# Substitutions in a minibinder against a Desulfuromonadia thioredoxin family protein

The target was a thioredoxin family protein from Desulfuromonadia.

Target sequence: MKQINKDQALAAIRNGEFGEDIIRSAEKVTVILTQSWCPQWHAMQQFVGDILTADVWLLEYDRVDYCDAFREFKETKLRNNQIPYIRYYSDGILVAQSNAVTRELFQLYLEKLP

Starting minibinder sequence: NEKTLEDFERLYDEKKEEAEEELSGKAREIALEILEKNRELAYLEYELGQITIEGAMDQLENNFEVMKEYLKKHYQ

This is the structural model for those sequences.
Amino acid sequence: MKQINKDQALAAIRNGEFGEDIIRSAEKVTVILTQSWCPQWHAMQQFVGDILTADVWLLEYDRVDYCDAFREFKETKLRNNQIPYIRYYSDGILVAQSNAVTRELFQLYLEKLP
Amino acid sequence: NEKTLEDFERLYDEKKEEAEEELSGKAREIALEILEKNRELAYLEYELGQITIEGAMDQLENNFEVMKEYLKKHYQ
């Protein structure tokens, strides 16, 4: 599982989307935006580390010094006010979004979308 | 007011028509395929009790809007 660093997060805030170094890091990519205390995120942590069919990128934005700026970006520009928030990319194209899902649903999002 | 499954299906039909009207060629083909898959997955989440029908509608609409703008920029 890969960590979104500060430069990557600030670039996403400026540009309105994550850079190609994230969303094209593999054929299939997921970006998980969450906070470290979230019980639904803890439930997903049990399986996301075992996923081999996609790159999984993580930001626990409660743990960074730019939390307020990133939260504002997530809620106003990405328009999702829940956690965890998951973005699914295929070949750099955002093909789906969800909040917390089970292992089976997560795998279906990866397998069923082009 | 409360949204229903019929409202969800109507939203899907509206976005399908929108894709057919605003996109063409490969962009349309891609948009329609992704829209159908997003409908299936959002409905499955709803059917399993993981999200509300309003949540499924929000997912479907947000995914479509982002995808449509991308396809217009890169394929038309």

All structures and effects on binding described here were predicted by computation, not measured.

## K37->Y, E45->H and M67->W

With K37->Y, E45->H and M67->W, predicted affinity fell far below that of the starting design. On binder helix 2, K37 had rested against target L113, while E45 had contacted target L105 and hydrogen-bonded to target Y109. M67, on helix 3, had only grazed target L94. The candidate could not be placed reliably on the target, so its new contacts were unknown.

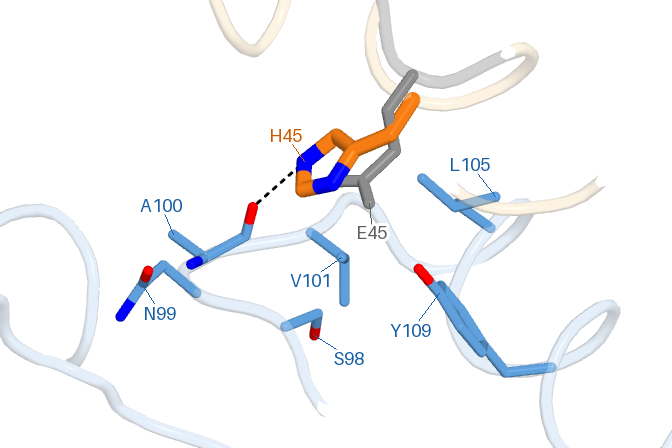
Binder E45->H, with the old side chain in gray, the new one in orange and target residues, including L105 and Y109, in blue. Dashes in these pictures mark polar contacts in a single prediction; the text follows the consensus of the predictions, so the two can differ.

## I34->L, Q59->L and N63->S

The candidate carrying I34->L, Q59->L and N63->S greatly underperformed the starting design in silico. I34, on helix 2, had lain against target V95 and P114. On helix 3, Q59 had hydrogen-bonded to target Y109, and N63 to the backbone and side chain of target Q97. No dependable complex emerged. Leucine's side chain cannot hydrogen-bond and serine has a shorter reach than asparagine, so lost polar contacts may have contributed.

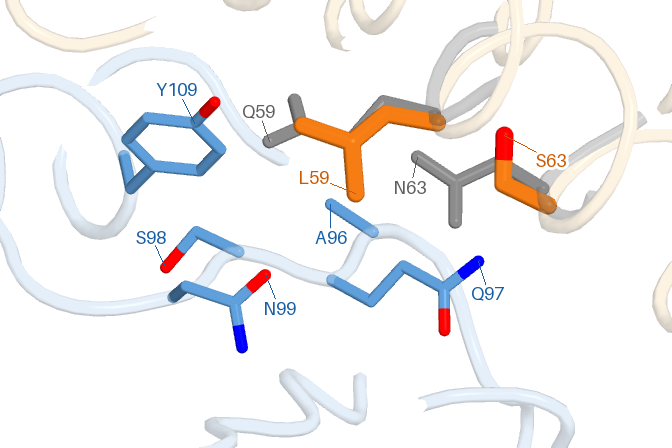
Binder Q59->L and N63->S beside target A96, Q97, S98 and Y109.

## L44->V

L44->V alone lowered predicted affinity relative to the starting design. Leucine at this helix 2 position had packed against target L105, whereas valine only brushed target L105 and L108. Binder K37 also lost its contact with target L113. Valine was probably too short to cover this hydrophobic part of the target helix.

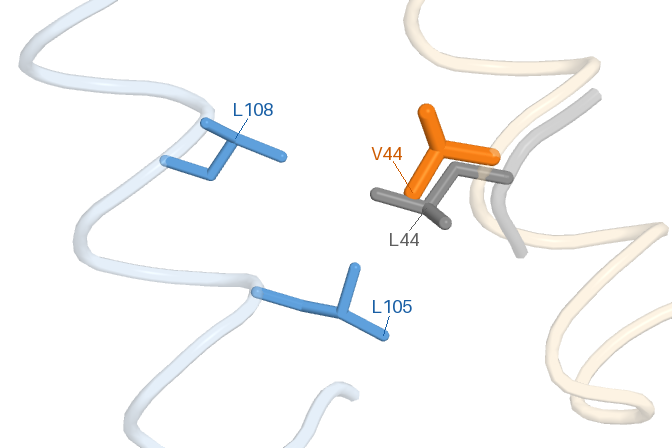
Binder L44->V opposite target L105 and L108.

## I34->V, L41->V and V66->E

Combining I34->V, L41->V and V66->E sent predicted affinity steeply down. In the starting design, binder I34 had touched target V95 and P114, L41 had nestled among target L108, Y109 and L113, and V66 had met target L94. The candidate's binding geometry was uncertain. Shortening the helix 2 side chains and placing a helix 3 charge against a leucine could each have weakened hydrophobic packing.

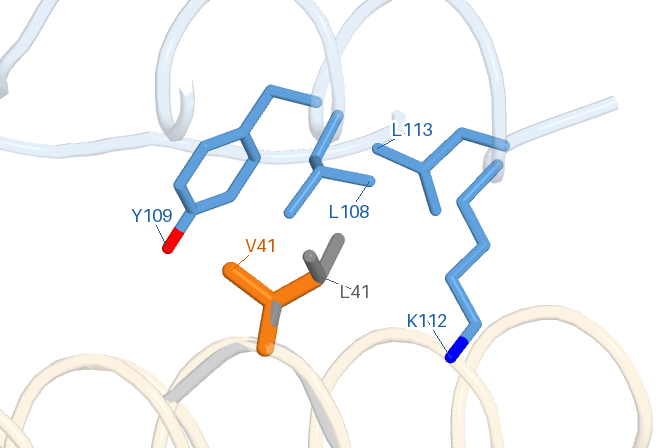
Binder L41->V, overlaid on the earlier design's pose, near target L108, Y109, K112 and L113.

## K37->F

On its own, K37->F underperformed the starting design in silico by a wide margin. The helix 2 lysine had leaned on target L113, and with phenylalanine no trustworthy arrangement of the complex was found. An aromatic ring would ordinarily suit a leucine neighbor, so the contacts did not explain the result.

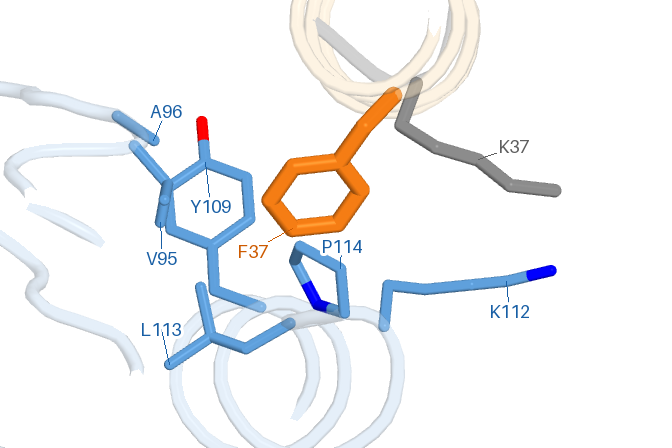
Binder K37->F with target V95, Y109, K112, L113 and P114.

## K37->I, N38->W and L41->Q

K37->I, N38->W and L41->Q, all on helix 2, together cut predicted affinity sharply from its starting level. Binder N38 had hydrogen-bonded to the backbone of target V95, with K37 against target L113 and L41 against target L108, Y109 and L113. The new contacts could not be established. Tryptophan may have been too bulky beside the target strand, and glutamine too polar to replace leucine.

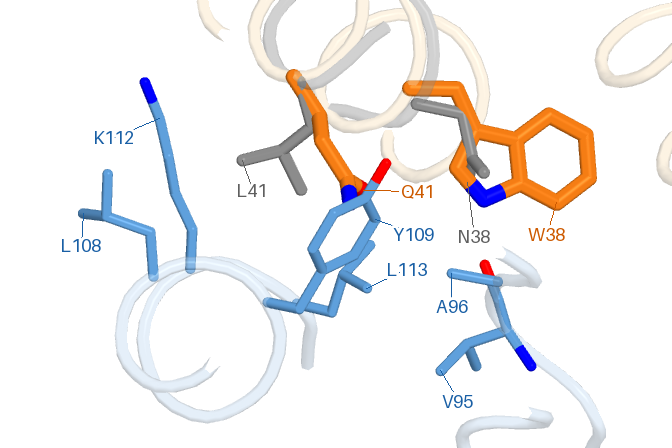
Binder L41->Q and N38->W, superimposed on the earlier pose, by target V95, A96, L108 and Y109.

## E33->Y, K37->I and V66->I

The set E33->Y, K37->I and V66->I heavily underperformed the starting design in silico. Binder E33, on helix 2, had skimmed target P114, while K37 and V66 had contacted target L113 and L94, respectively. Each replacement was more hydrophobic, yet the candidate had no convincing position on the target. No single substitution could be blamed.

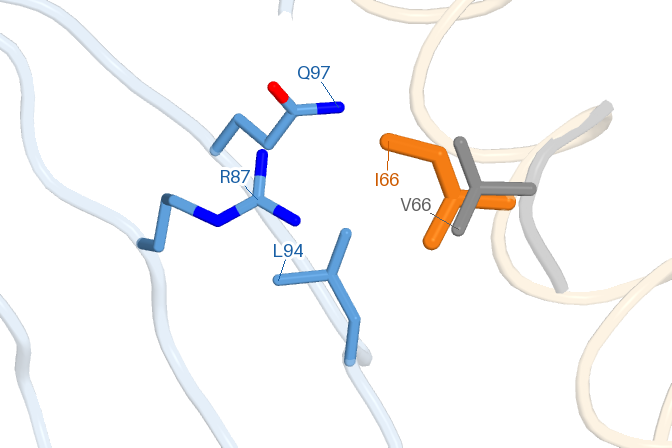
Binder V66->I, laid onto the earlier pose, near target R87, L94 and Q97.

## K37->Q

K37->Q caused a large fall in predicted affinity from the starting design. Glutamine keeps a flexible, polar side chain but is shorter than lysine and uncharged. The complex became too uncertain to show whether the contact with target L113 survived, and that contact alone did not account for such sensitivity.

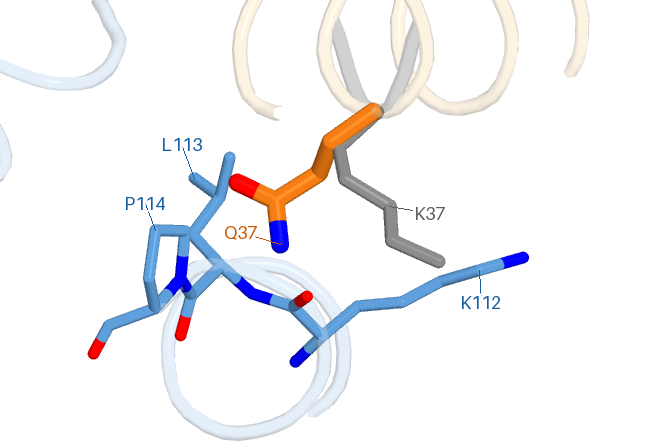
Binder K37->Q on the earlier pose, next to target K112, L113 and P114.

## Y70->F

The Y70->F candidate underperformed the starting design in silico. Tyrosine, on helix 3, had rested on target I93, and phenylalanine kept that contact while also reaching target G92. Since only the hydroxyl was removed, this position may have preferred a polar tip, although no hydrogen bond from the tyrosine to the target had been seen.

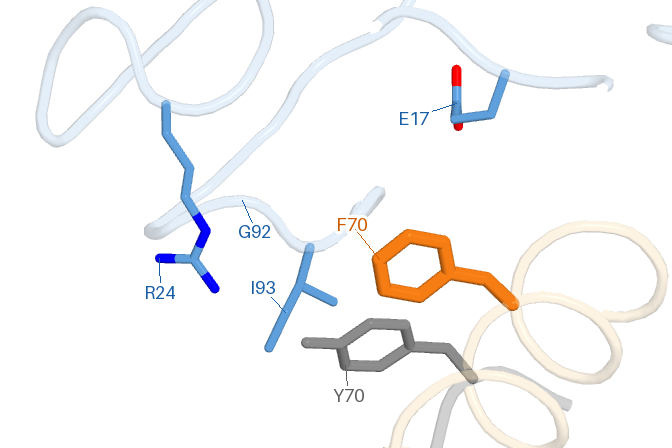
Binder Y70->F among target E17, R24, G92 and I93.

## I34->W, K37->W and L48->I

With I34->W, K37->W and L48->I, predicted affinity fell below the starting level. Along helix 2, I34 had contacted target V95 and P114, K37 target L113, and L48 target L105. Tryptophans one turn apart might have crowded the interface, but there was no reliable complex in which to check this.

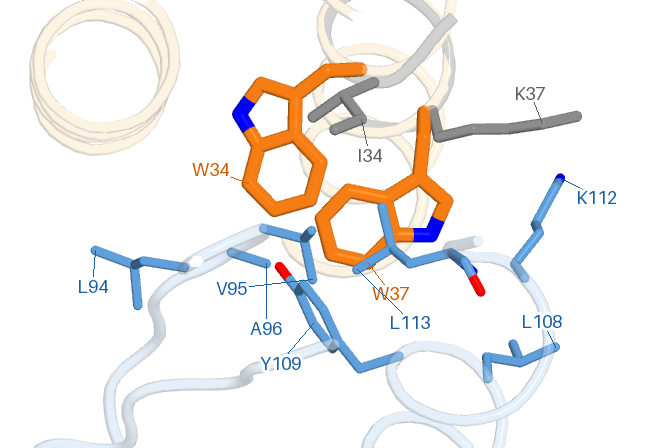
Binder I34->W and K37->W, overlaid on the earlier pose, with target V95, Y109, K112 and L113.

## N38->R, L41->W and E45->A

Together, N38->R, L41->W and E45->A drove predicted affinity far below that of the starting design, which remained the best design so far. Binder N38 and E45 had hydrogen-bonded to the target V95 backbone and to target Y109, with L41 between them against the target helix. The candidate's placement was unresolved. Alanine could not have kept the bond to Y109, and the larger side chains may have obstructed close approach.

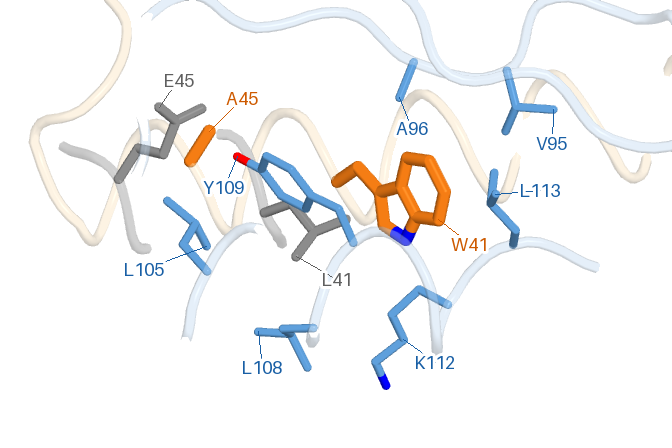
Binder L41->W and E45->A facing target L105, L108, Y109 and L113.

## Q50->M, N62->R and H74->R

The candidate with Q50->M, N62->R and H74->R outperformed the starting design in silico and became the best design so far. In a binder loop, Q50 had only skimmed target T102 and L105, whereas methionine packed against target V101 and T102. On helix 3, R62 stayed in light contact with target R79 and Q97 and also brushed N80. H74 had lacked a stable partner, and R74 came near the like-charged target R24. Better nonpolar packing by M50 was a plausible cause, but it was not isolated.

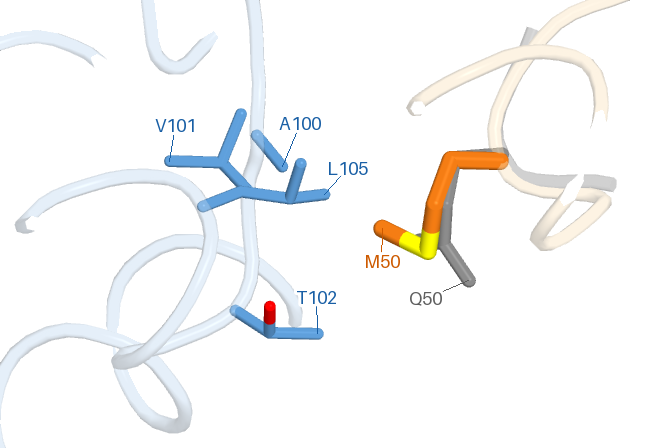
Binder Q50->M beside target A100, V101, T102 and L105.

## K37->F alongside M50, R62 and R74

Added to the best design so far, K37->F again lowered predicted affinity steeply. Lysine had still been touching target L113, and phenylalanine again left the binder without a well-defined position. The substitutions carried forward had not made this exchange tolerable.

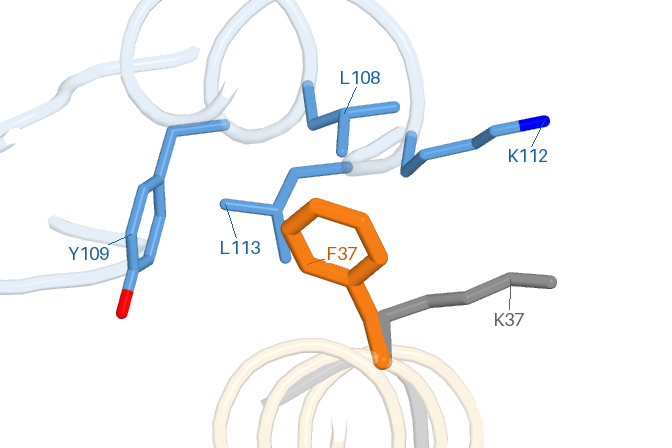
Binder K37->F, superimposed on the earlier pose, near target L108, Y109, K112 and L113.

## I34->H, N38->Q and R74->H

The combination I34->H, N38->Q and R74->H greatly underperformed the best design so far in silico. Binder N38 had hydrogen-bonded to the target V95 backbone, but the longer glutamine only grazed target A96, Y109 and L113. H34 bonded to that backbone instead and touched target L113, giving up isoleucine's packing against V95 and P114. H74 avoided the like charge of target R24 but had no lasting contact.

Elsewhere, binder E33 and K37 lost their packing and N63 lost a hydrogen bond to target Q97. New contacts from binder M50, Q59 and R62 apparently did not compensate, suggesting that the original fit along the target strand mattered.

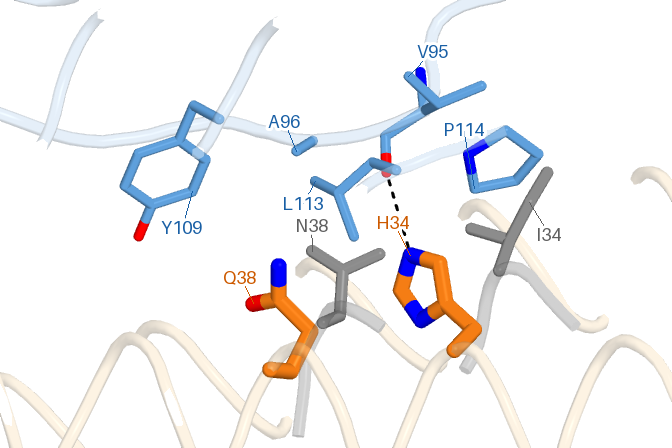
Binder I34->H and N38->Q by target V95, A96, Y109, L113 and P114.

## F8->L

F8->L left predicted affinity far below that of the best design so far. Neither side chain at this helix 1 position consistently touched the target, yet binder N63 lost its hydrogen bond to the backbone of target Q97. The effect was presumably indirect: phenylalanine may have supported the internal packing that held the binding helices in place.

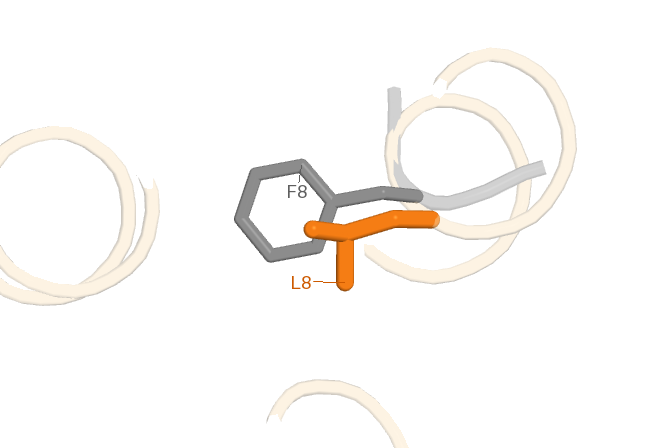
Binder F8->L, with no target residue close enough to be drawn.

## E33->Y, K37->D and L48->D

With E33->Y, K37->D and L48->D, the candidate underperformed the best design so far in silico by a large margin. The original helix 2 residues had lain against target P114, L113 and L105, respectively, and no credible complex formed with the replacements. Aspartate is short, charged and unfavorable within helices, so it probably suited these leucine-facing positions poorly.

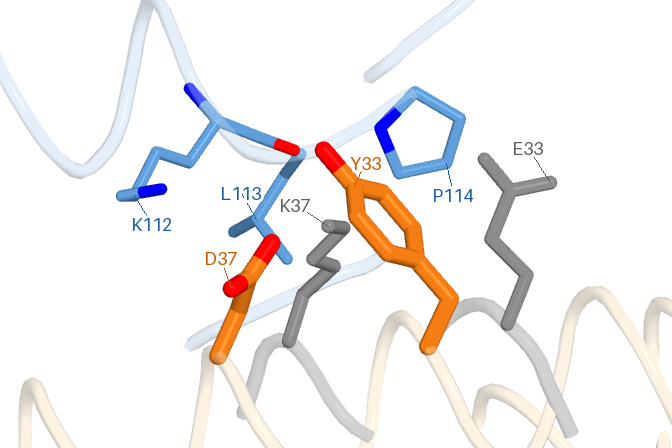
Binder K37->D and E33->Y near target K112, L113 and P114.

## K37->F, M67->F and Y70->Q

With K37->F, M67->F and Y70->Q, predicted affinity rose, and this candidate became the best design so far. Where lysine had met only target L113, F37 spread across target K112, L113 and P114. Q70 kept tyrosine's contact with target I93 and added hydrogen bonds to target E17 and the L94 backbone. F67 remained peripheral, grazing target I93 and L94.

Binder M50 and L71 gained packing against target L105 and I93, respectively, and R74 hydrogen-bonded to the target D91 backbone, while binder I34 and L41 gave up some packing. Because K37->F alone had twice been strongly unfavorable, the helix 3 substitutions may have seated the binder in a way that accommodated the ring. Their individual contributions were not separated.

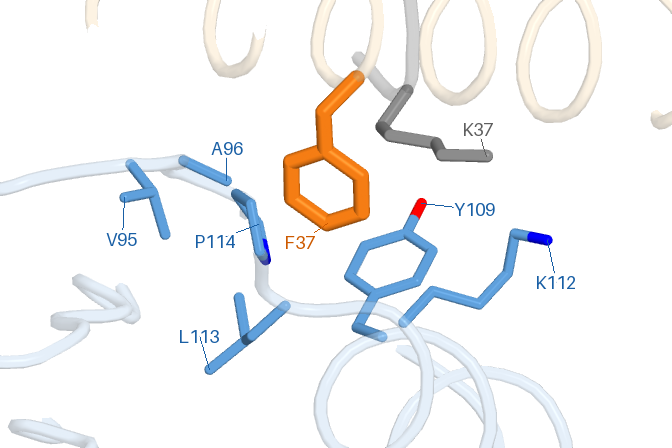
Binder K37->F amid target V95, A96, Y109, K112, L113 and P114.

## A42->L

The A42->L candidate outperformed the best design so far in silico, and the substitution was carried forward. Alanine, on helix 2, had made no persistent target contact, and leucine only brushed target Y109. However, binder L41, E45 and Q59 gained packing against target L108, L105 and Q97, respectively, while binder L48 and N63 lost theirs against L105 and Q97. The larger side chain may have acted mainly by repositioning its neighbors.

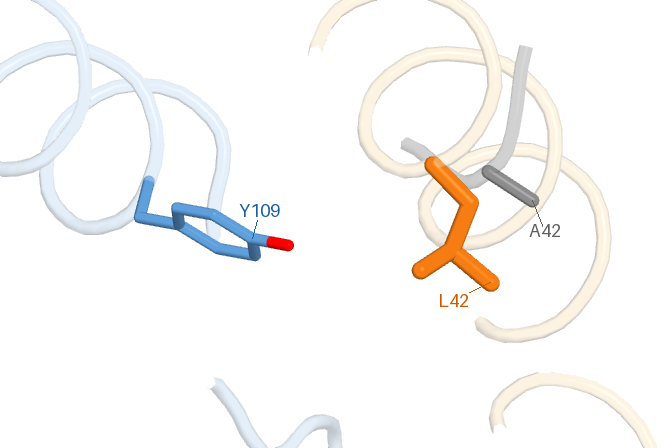
Binder A42->L next to target Y109.

## M50->E, Q70->F and R74->H

M50->E, Q70->F and R74->H brought a steep fall in predicted affinity from the best design so far. E50 kept methionine's contact with target L105 but lost V101. F70 still rested on target I93 but could not hydrogen-bond to the L94 backbone. H74 lost arginine's packing against target I93, as well as its salt bridge and backbone hydrogen bond with target D91.

Binder F37 and Q59 also lost contacts, and L44 shifted from target L105 to L108. Losing the polar anchors on helix 3 was a likely contributor, although the new charge in the loop may also have mattered.

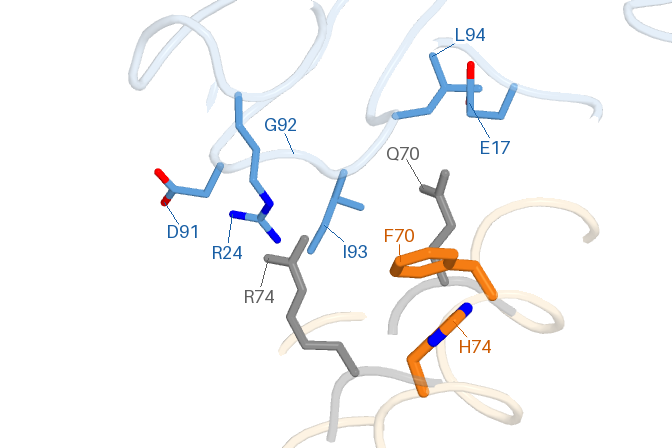
Binder Q70->F and R74->H with target E17, R24, D91, I93 and L94.

## The final design and the target's preferences

The best design overall carried K37->F, A42->L, Q50->M, N62->R, M67->F, Y70->Q and H74->R. It far outperformed the starting design in silico, and its interface was predicted with confidence.

Final sequence: NEKTLEDFERLYDEKKEEAEEELSGKAREIALEILEFNRELLYLEYELGMITIEGAMDQLERNFEVFKEQLKKRYQ

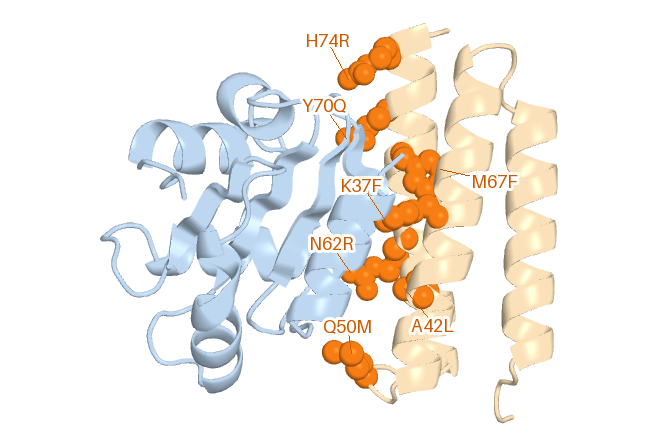
The whole final complex, with the target in pale blue, the binder in pale orange and side chains that differ from the start as orange spheres.

The predictions favored hydrophobic cover for the target helix and its adjoining loops. Binder L41 lay against target L108 and Y109, L44 against target L105, and M50 against target V101 and L105. Leucine was preferred to valine at binder position 44 and to alanine at 42. Acidic residues bordered this patch, with binder E45 hydrogen-bonding to target Y109 and E40 forming a salt bridge with target K112. Binder F37 packed broadly against target V95, Y109 and K112 to P114, but was favored only in the company of F67 and Q70.

Along the target strand, the predictions favored hydrogen-bonding side chains interspersed with aliphatic ones. The amides of binder N38, N63 and Q70 bonded to the target's V95 backbone, Q97 and L94 backbone, respectively, and binder R74 paired with target D91. Binder I34, V66 and L71 covered target V95, L94 and I93, while R62 reached the backbone of target R79 in a nearby loop. Many of these roles rested on modelled contacts and combined substitutions, so they were less certain than the single-substitution results.

The predictions disfavored shortening binder L44, shrinking F8 to leucine, placing phenylalanine at position 70 and replacing K37 in isolation. They also went against combinations that put acidic residues at binder positions 48, 50 or 66, or that replaced N38, L41, E45 or N63.